# Substitutions in a minibinder against a Thermoprotei protein

The target is a dinitrogenase iron-molybdenum cofactor biosynthesis domain-containing protein from Thermoprotei.

Target sequence: MSQVICTTVDEDLSFNLFSRARYLILVRDGVIIHREINPALSSVSKRPMVASRCVELGADVVIAPHGSLCFPSYQILRKAGVGIYAINVGERLNVDLTRASKHVDLGEVIYSSFLAVKERIMEAVFHEQ

Starting binder sequence: MSLKEKLRKIAAEGVKKGNESGLEEAFEEFFELVKEEGPTEEEMEDVFEVLEEYEEAALEKAR

Predicted structure:
Amino acid sequence: MSQVICTTVDEDLSFNLFSRARYLILVRDGVIIHREINPALSSVSKRPMVASRCVELGADVVIAPHGSLCFPSYQILRKAGVGIYAINVGERLNVDLTRASKHVDLGEVIYSSFLAVKERIMEAVFHEQ
Amino acid sequence: MSLKEKLRKIAAEGVKKGNESGLEEAFEEFFELVKEEGPTEEEMEDVFEVLEEYEEAALEKAR
């Protein structure tokens, strides 16, 4: 059985962060079989919206663009038994995903979580210049 | 001292300093310690909990 991949992309089909990308898509056998406006863009509560939606849509695999996979999102996907991979932001969807993506480890989750918190603190505390 | 306690100590020092460089140094030290310790998924719940506590404390001090 072919796997259903869930991920987020911009209009030009380049991978972008769960928090910023235009679309959430499902891909099977290299074909987009589902496309919707990224749910993270339309909600004030944006915490793990993409991960939850991917599970709800029945994805077998999630590709999390680097920096997207904070710990709550990781927990949702792990609990659902979904395979988790990362890819560089800006890669195009037509790239060979087996070569361009890599298994997510806890290092990616740690990095993504720290980056999100650091950016929020720095924005809130020091951005007023 | 447990990983959680070490992380709380680092976070508390960063909040105490409260300036950009102090918070940045605390983030770097926190990240390096977590990398060195190689936490399990269960331990990551503690790591994330401390990270959230740090965010709350830093934001509260800024008020």

All structures and binding effects here are computed predictions, not measurements.

## Candidate 1: E24Y

Q: After E24Y, how well does this binder bind?

A: Probably about as well as before. In the binder's second helix, E24 forms a salt bridge with target K118, whereas tyrosine rests against target K118 and M122. The added packing may offset the lost charge pair. The starting design remains the template, the best so far, on which each candidate is built.

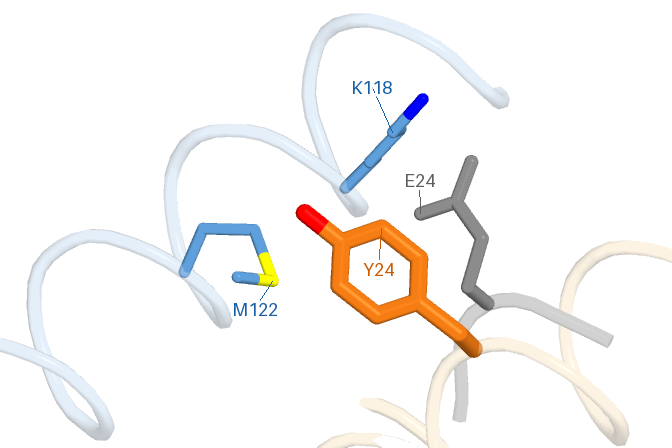
E24Y, with the old side chain gray, the new one orange, and target K118 and M122 blue. The close-ups each come from a single predicted structure, whose polar contacts are dashed; some don't hold up in repeat predictions, and the text doesn't count them.

## Candidate 2: F27M

Q: What is your verdict on F27M: a help, a hindrance, or neither for binding?

A: A predicted help. Both side chains reach from the second helix to target F114, V117 and K118, so the contacts alone do not explain the gain. Flexible methionine may fit more comfortably than a rigid ring. F27M joins the template.

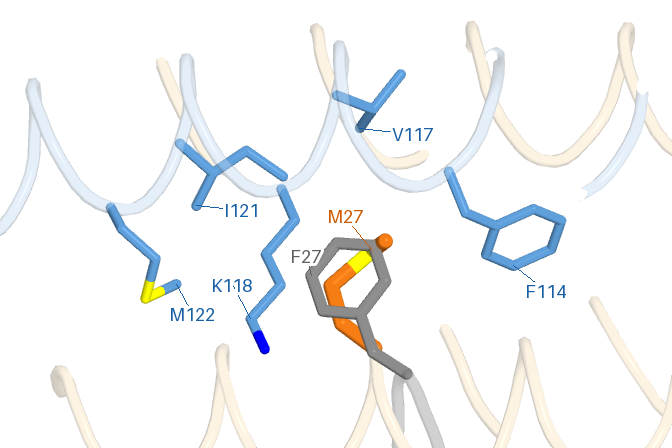
F27M beside target F114, V117 and K118.

## Candidate 3: F31V, P39F, E45M and E55F

Q: Rate F31V, P39F, E45M and E55F as a set: helps, hurts, or neutral?

A: Hurts badly, by prediction. In the template, F31 touches target I110 and F114, loop residue P39 touches target I110, E45 meets target F71, and E55 pairs with target R120. The candidate cannot be placed reliably on the target, and no single substitution can be blamed. None is kept.

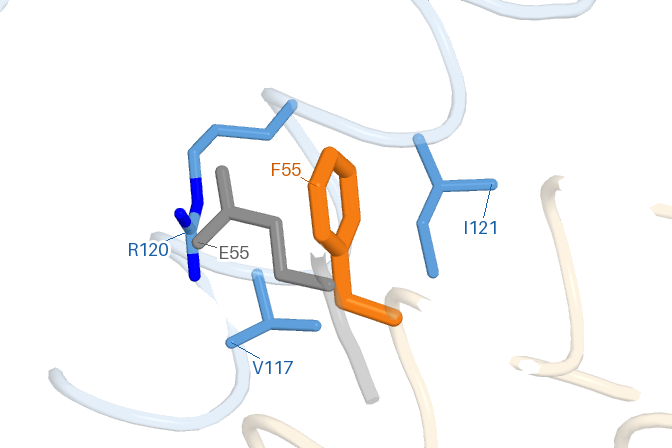
E55F beside target V117, R120 and I121.

## Candidate 4: F48V

Q: Does F48V make the binder–target association less stable?

A: Yes, the modelled association becomes less stable. F48, in the binder's third helix, covers target F71, P72 and S113. Valine retains only F71, probably because it is too short to fill the space. F48 stays.

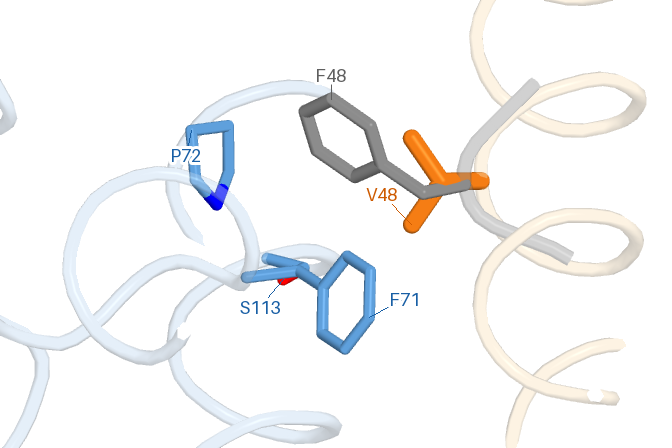
F48V beside target F71, P72 and S113.

## Candidate 5: V34I

Q: Briefly: V34I and binding?

A: Greatly impairs predicted binding. Second-helix V34 touches target I110, and isoleucine also reaches target F114, while binder F48 loses target S113. The extra methyl group may crowd an already snug site. V34 stays.

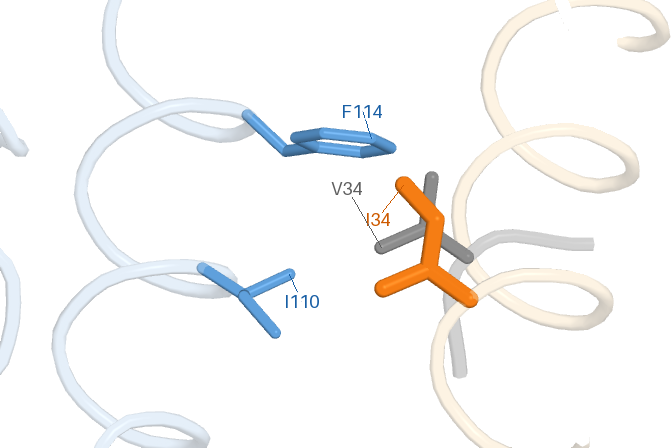
V34I beside target I110 and F114.

## Candidate 6: E20R

Q: After E20R, how well does this binder bind?

A: Probably better than before. At the start of the second helix, arginine preserves the contact with target F126 and adds a salt bridge to target E128. Placing a positive charge near that acid plausibly explains the gain. E20R enters the template.

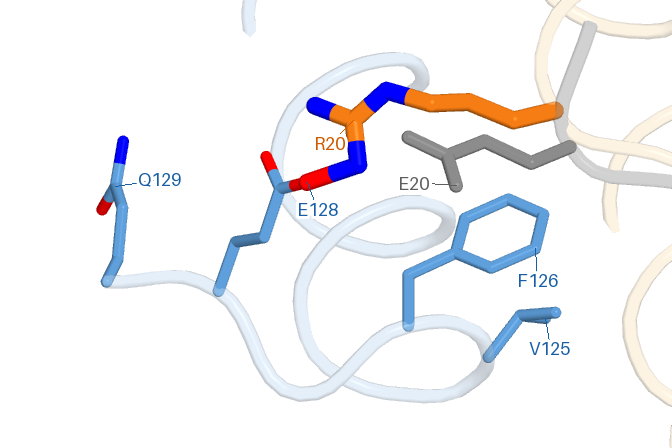
E20R beside target V125, F126, E128 and Q129.

## Candidate 7: E45A and F48L

Q: Your verdict on E45A with F48L: a help, a hindrance, or neither?

A: A large predicted hindrance. Both third-helix side chains shrink. Alanine hardly reaches target F71, which E45 lies against, and leucine keeps F71 but gives up target P72 and S113. Thinner coverage of this patch is a likely cause. Both are discarded.

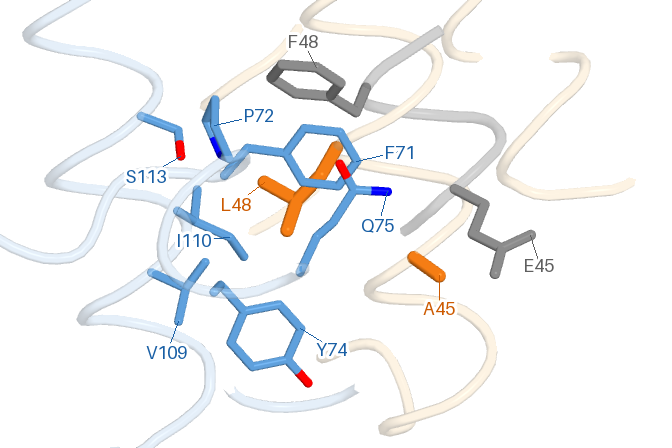
F48L and E45A beside target F71, P72 and S113.

## Candidate 8: F48H and L51V

Q: Rate F48H with L51V: helps, hurts, or neutral?

A: Hurts predicted binding severely. Histidine still meets target F71 and P72, and valine, one turn along, still meets target F114 and V117, but both lose target S113. Smaller side chains, one more polar, probably fill this central region poorly. Neither is kept.

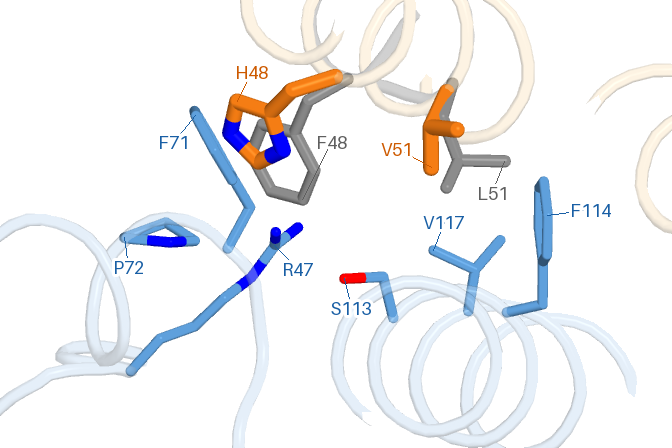
F48H and L51V beside target F71, P72, S113, F114 and V117.

## Candidate 9: E45N

Q: Does E45N make the association less stable?

A: No, computed stability is about the same. Asparagine lies against target F71, as glutamate does, and adds a hydrogen bond to target Q75. That bond may merely replace bonds to water. The template is unchanged.

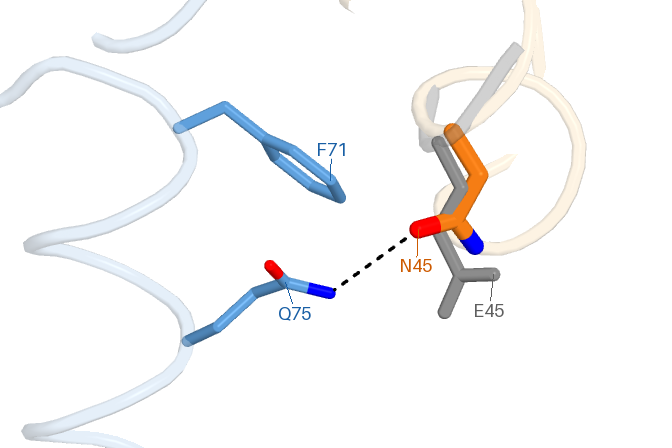
E45N beside target F71 and Q75.

## Candidate 10: F31L and E45D

Q: Briefly: F31L plus E45D, and binding?

A: The pair is expected to impair it. In the second helix, leucine holds target Y111 and F114 but loses target I110, while the shorter acid at binder position 45 only grazes target F71. Either loss of reach could matter. Both are dropped.

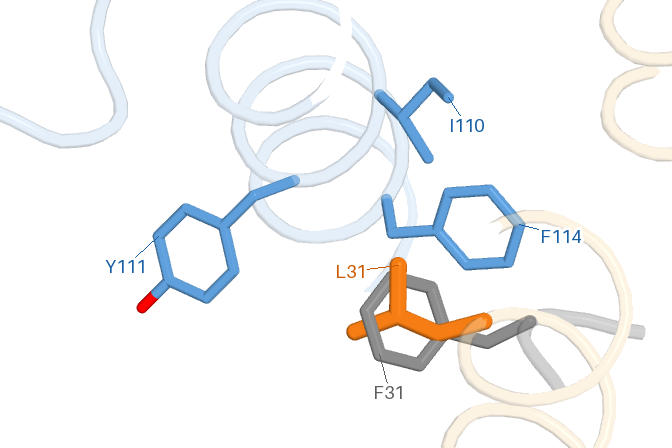
F31L beside target I110, Y111 and F114.

## Candidate 11: F48Y and L59K

Q: After F48Y and L59K, how well does this binder bind?

A: Probably better than before. Tyrosine preserves the ring's contacts with target F71, P72 and S113 and brings a hydroxyl capable of hydrogen bonding. Later in the third helix, lysine settles against target A124, which leucine only brushes. Either could supply the gain, which comes despite binder E55 losing a salt bridge to target K46. Both join the template.

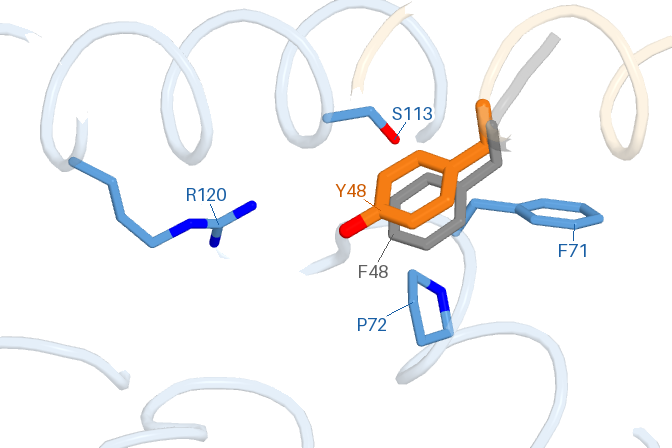
F48Y beside target F71, P72, S113 and R120.

## Candidate 12: R20Y, T40Y and E41D

Q: Are R20Y, T40Y and E41D together a help, a hindrance, or neither?

A: A major predicted hindrance. No dependable binding arrangement emerges. R20Y removes the charge that pairs with target E128, T40Y enlarges a loop residue near target L106, and E41D shortens the acid that reaches target Y74 and R78. Any might contribute, and none is kept.

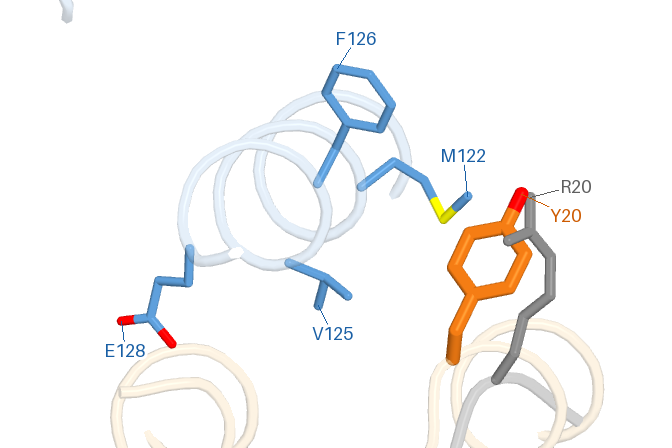
R20Y beside target M122, V125, F126 and E128.

## Candidate 13: E45Q, L51P and E55D

Q: Rate the combination of E45Q, L51P and E55D: helps, hurts, or neutral?

A: Hurts greatly in the model. The binder shifts, and position 51 trades target S113 and F114 for R120 and I121. Binder M27 and F30 also leave target F114. Q45 scarcely meets target F71, though D55 keeps the bridge to target R120. Proline, lacking a backbone amide hydrogen, may distort the third helix. The template stands.

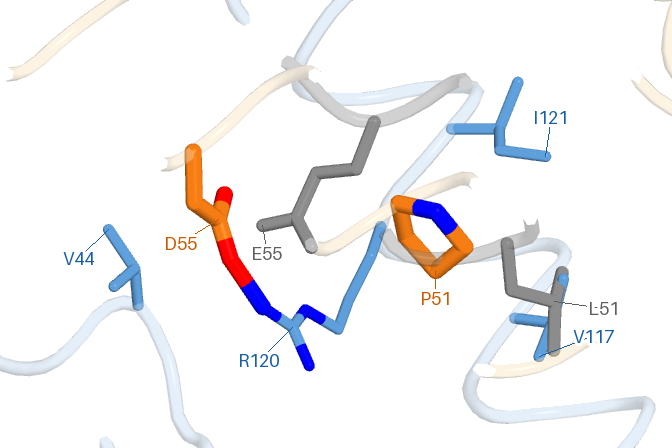
L51P and E55D beside target V44, V117, R120 and I121, with the old binder overlaid on the new pose.

## Candidate 14: E45R and A58G

Q: Do E45R and A58G make the association less stable?

A: Yes, it is predicted to be far less stable. Arginine maintains the contact with target F71, but glycine loses alanine's contact with target I121, and binder R20 parts from target E128. Glycine may loosen the third helix, although the charge reversal could also matter. Neither is retained.

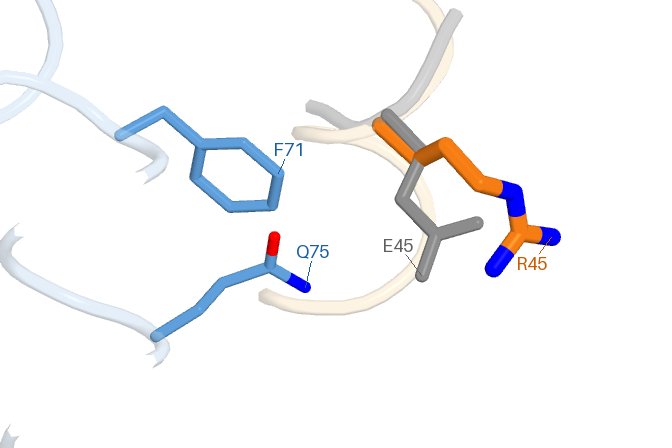
E45R beside target F71 and Q75.

## Candidate 15: N19L and L51M

Q: Briefly: N19L plus L51M, and binding?

A: The pair impairs predicted binding. Binder loop position 19 still only skims target F126, and methionine meets target S113, F114 and V117 just as L51 does. These contacts leave the decline unexplained. Both are set aside.

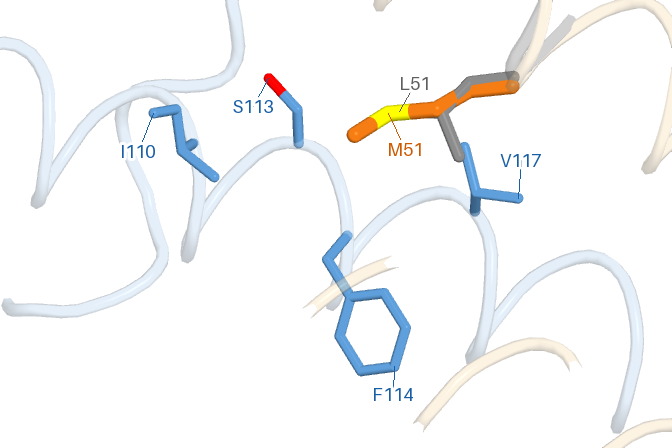
L51M beside target I110, S113, F114 and V117.

## Candidate 16: F31Y, E45F and A58M

Q: After F31Y, E45F and A58M, how well does this binder bind?

A: Probably better than before. Tyrosine keeps target I110, Y111 and F114, phenylalanine replaces an acid against target F71, and methionine extends from target I121 to F126. Binder L23 also gains target I121 and M122. Broader hydrophobic packing may be responsible, though no substitution is isolated. All three enter the template.

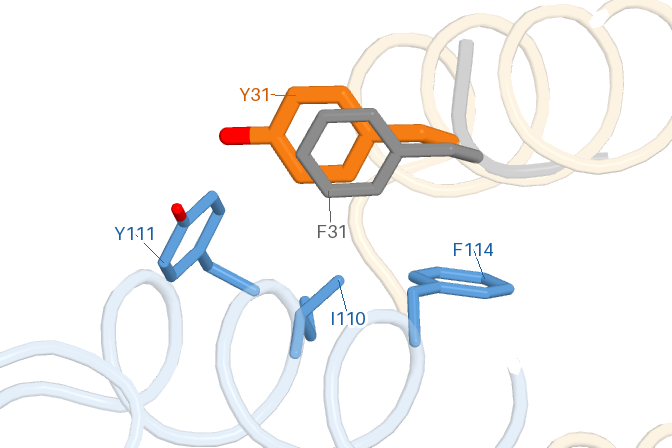
F31Y beside target I110, Y111 and F114.

## Candidate 17: P39I and M44R

Q: Your verdict on P39I with M44R: a help, a hindrance, or neither?

A: A large predicted hindrance. Isoleucine keeps the loop's contact with target I110. Third-helix M44 touches target F71, L106 and I110, but arginine retains only L106, and binder E41 loses target Y74 and R78. A charge probably suits this oily patch poorly, and removing proline may reshape the loop. Both are discarded.

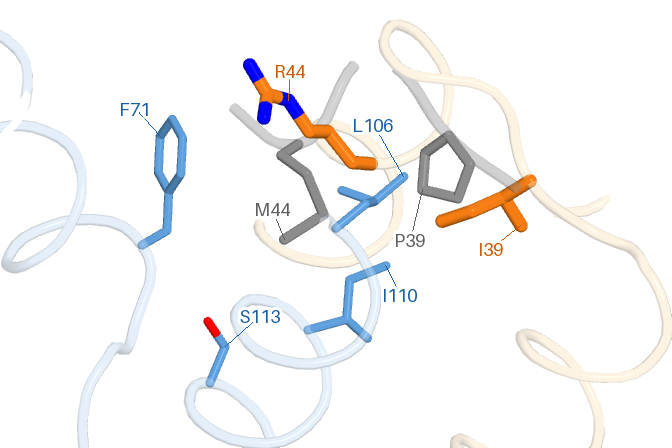
M44R and P39I beside target F71, L106, I110 and S113.

## Candidate 18: N19G, S21E, L23M and F30M

Q: Rate N19G, S21E, L23M and F30M as a set: helps, hurts, or neutral?

A: Helps, by prediction. In the second helix, M23 adds target K118 to leucine's partners I121, M122 and F126, while M30 preserves the contact with target F114. Binder positions 19 and 21 make little or no contact either way, and M58 loses target F126. Methionine's reach may help, but the credit cannot be divided. All four join the template.

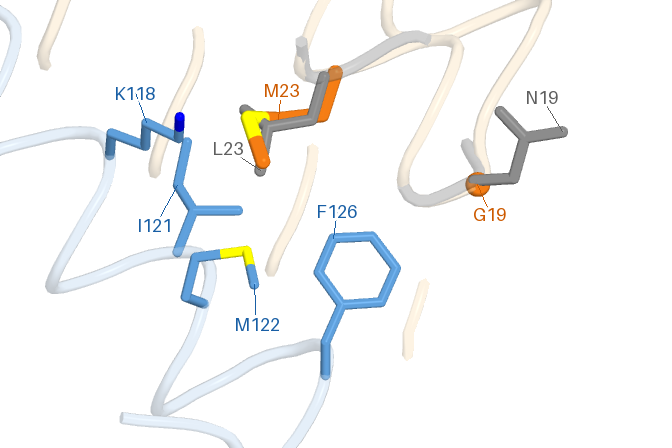
L23M and N19G beside target K118, I121, M122 and F126.

## Candidate 19: Y48W

Q: Does Y48W make the association less stable?

A: No, predicted stability is about the same. Tryptophan keeps target F71, P72 and S113 and adds C70 and V117, but forfeits the hydrogen bond from tyrosine to target R120. These effects may cancel. Y48 stays.

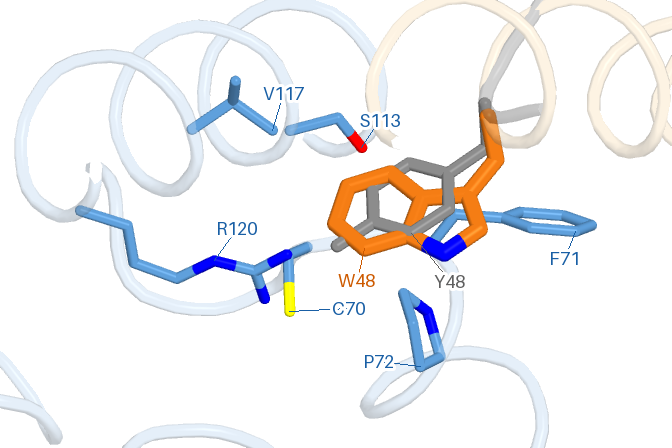
Y48W beside target C70, F71, P72, S113, V117 and R120.

## The resulting design

Candidate 18 is the best overall, with predicted binding far better than the starting design's. It carries N19G, E20R, S21E, L23M, F27M, F30M, F31Y, E45F, F48Y, A58M and L59K.

Final binder sequence: MSLKEKLRKIAAEGVKKGGREGMEEAMEEMYELVKEEGPTEEEMFDVYEVLEEYEEAMKEKAR

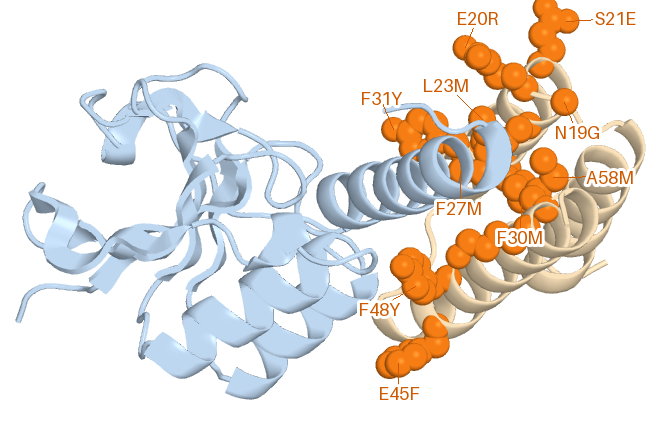
The final complex, with the target pale blue, the binder pale orange, and side chains that differ from the start as orange spheres.

## What this target wants from a binder

The predictions favor two helices presenting a hydrophobic face to the target's helix from I110 to F126 and to its F71 and P72. At binder position 48 they favor a large aromatic ring, with tyrosine and tryptophan about equal. Around it they favor methionine at 27 and valine at 34. Evidence from combined substitutions also supports methionines at 23, 30 and 44, aromatic rings at 31 and 45, and leucine at 51.

Complementary charges border this face: binder R20, E41 and E55 pair with target E128, R78 and R120, respectively, although only the benefit of R20 is isolated.

The predictions argue against shrinking binder position 48 or enlarging 34. Less certainly, they disfavor smaller side chains at 31, a charge at 44, and proline or glycine in the third helix. Extra contacts alone do not ensure better predicted binding, as E45N and V34I show.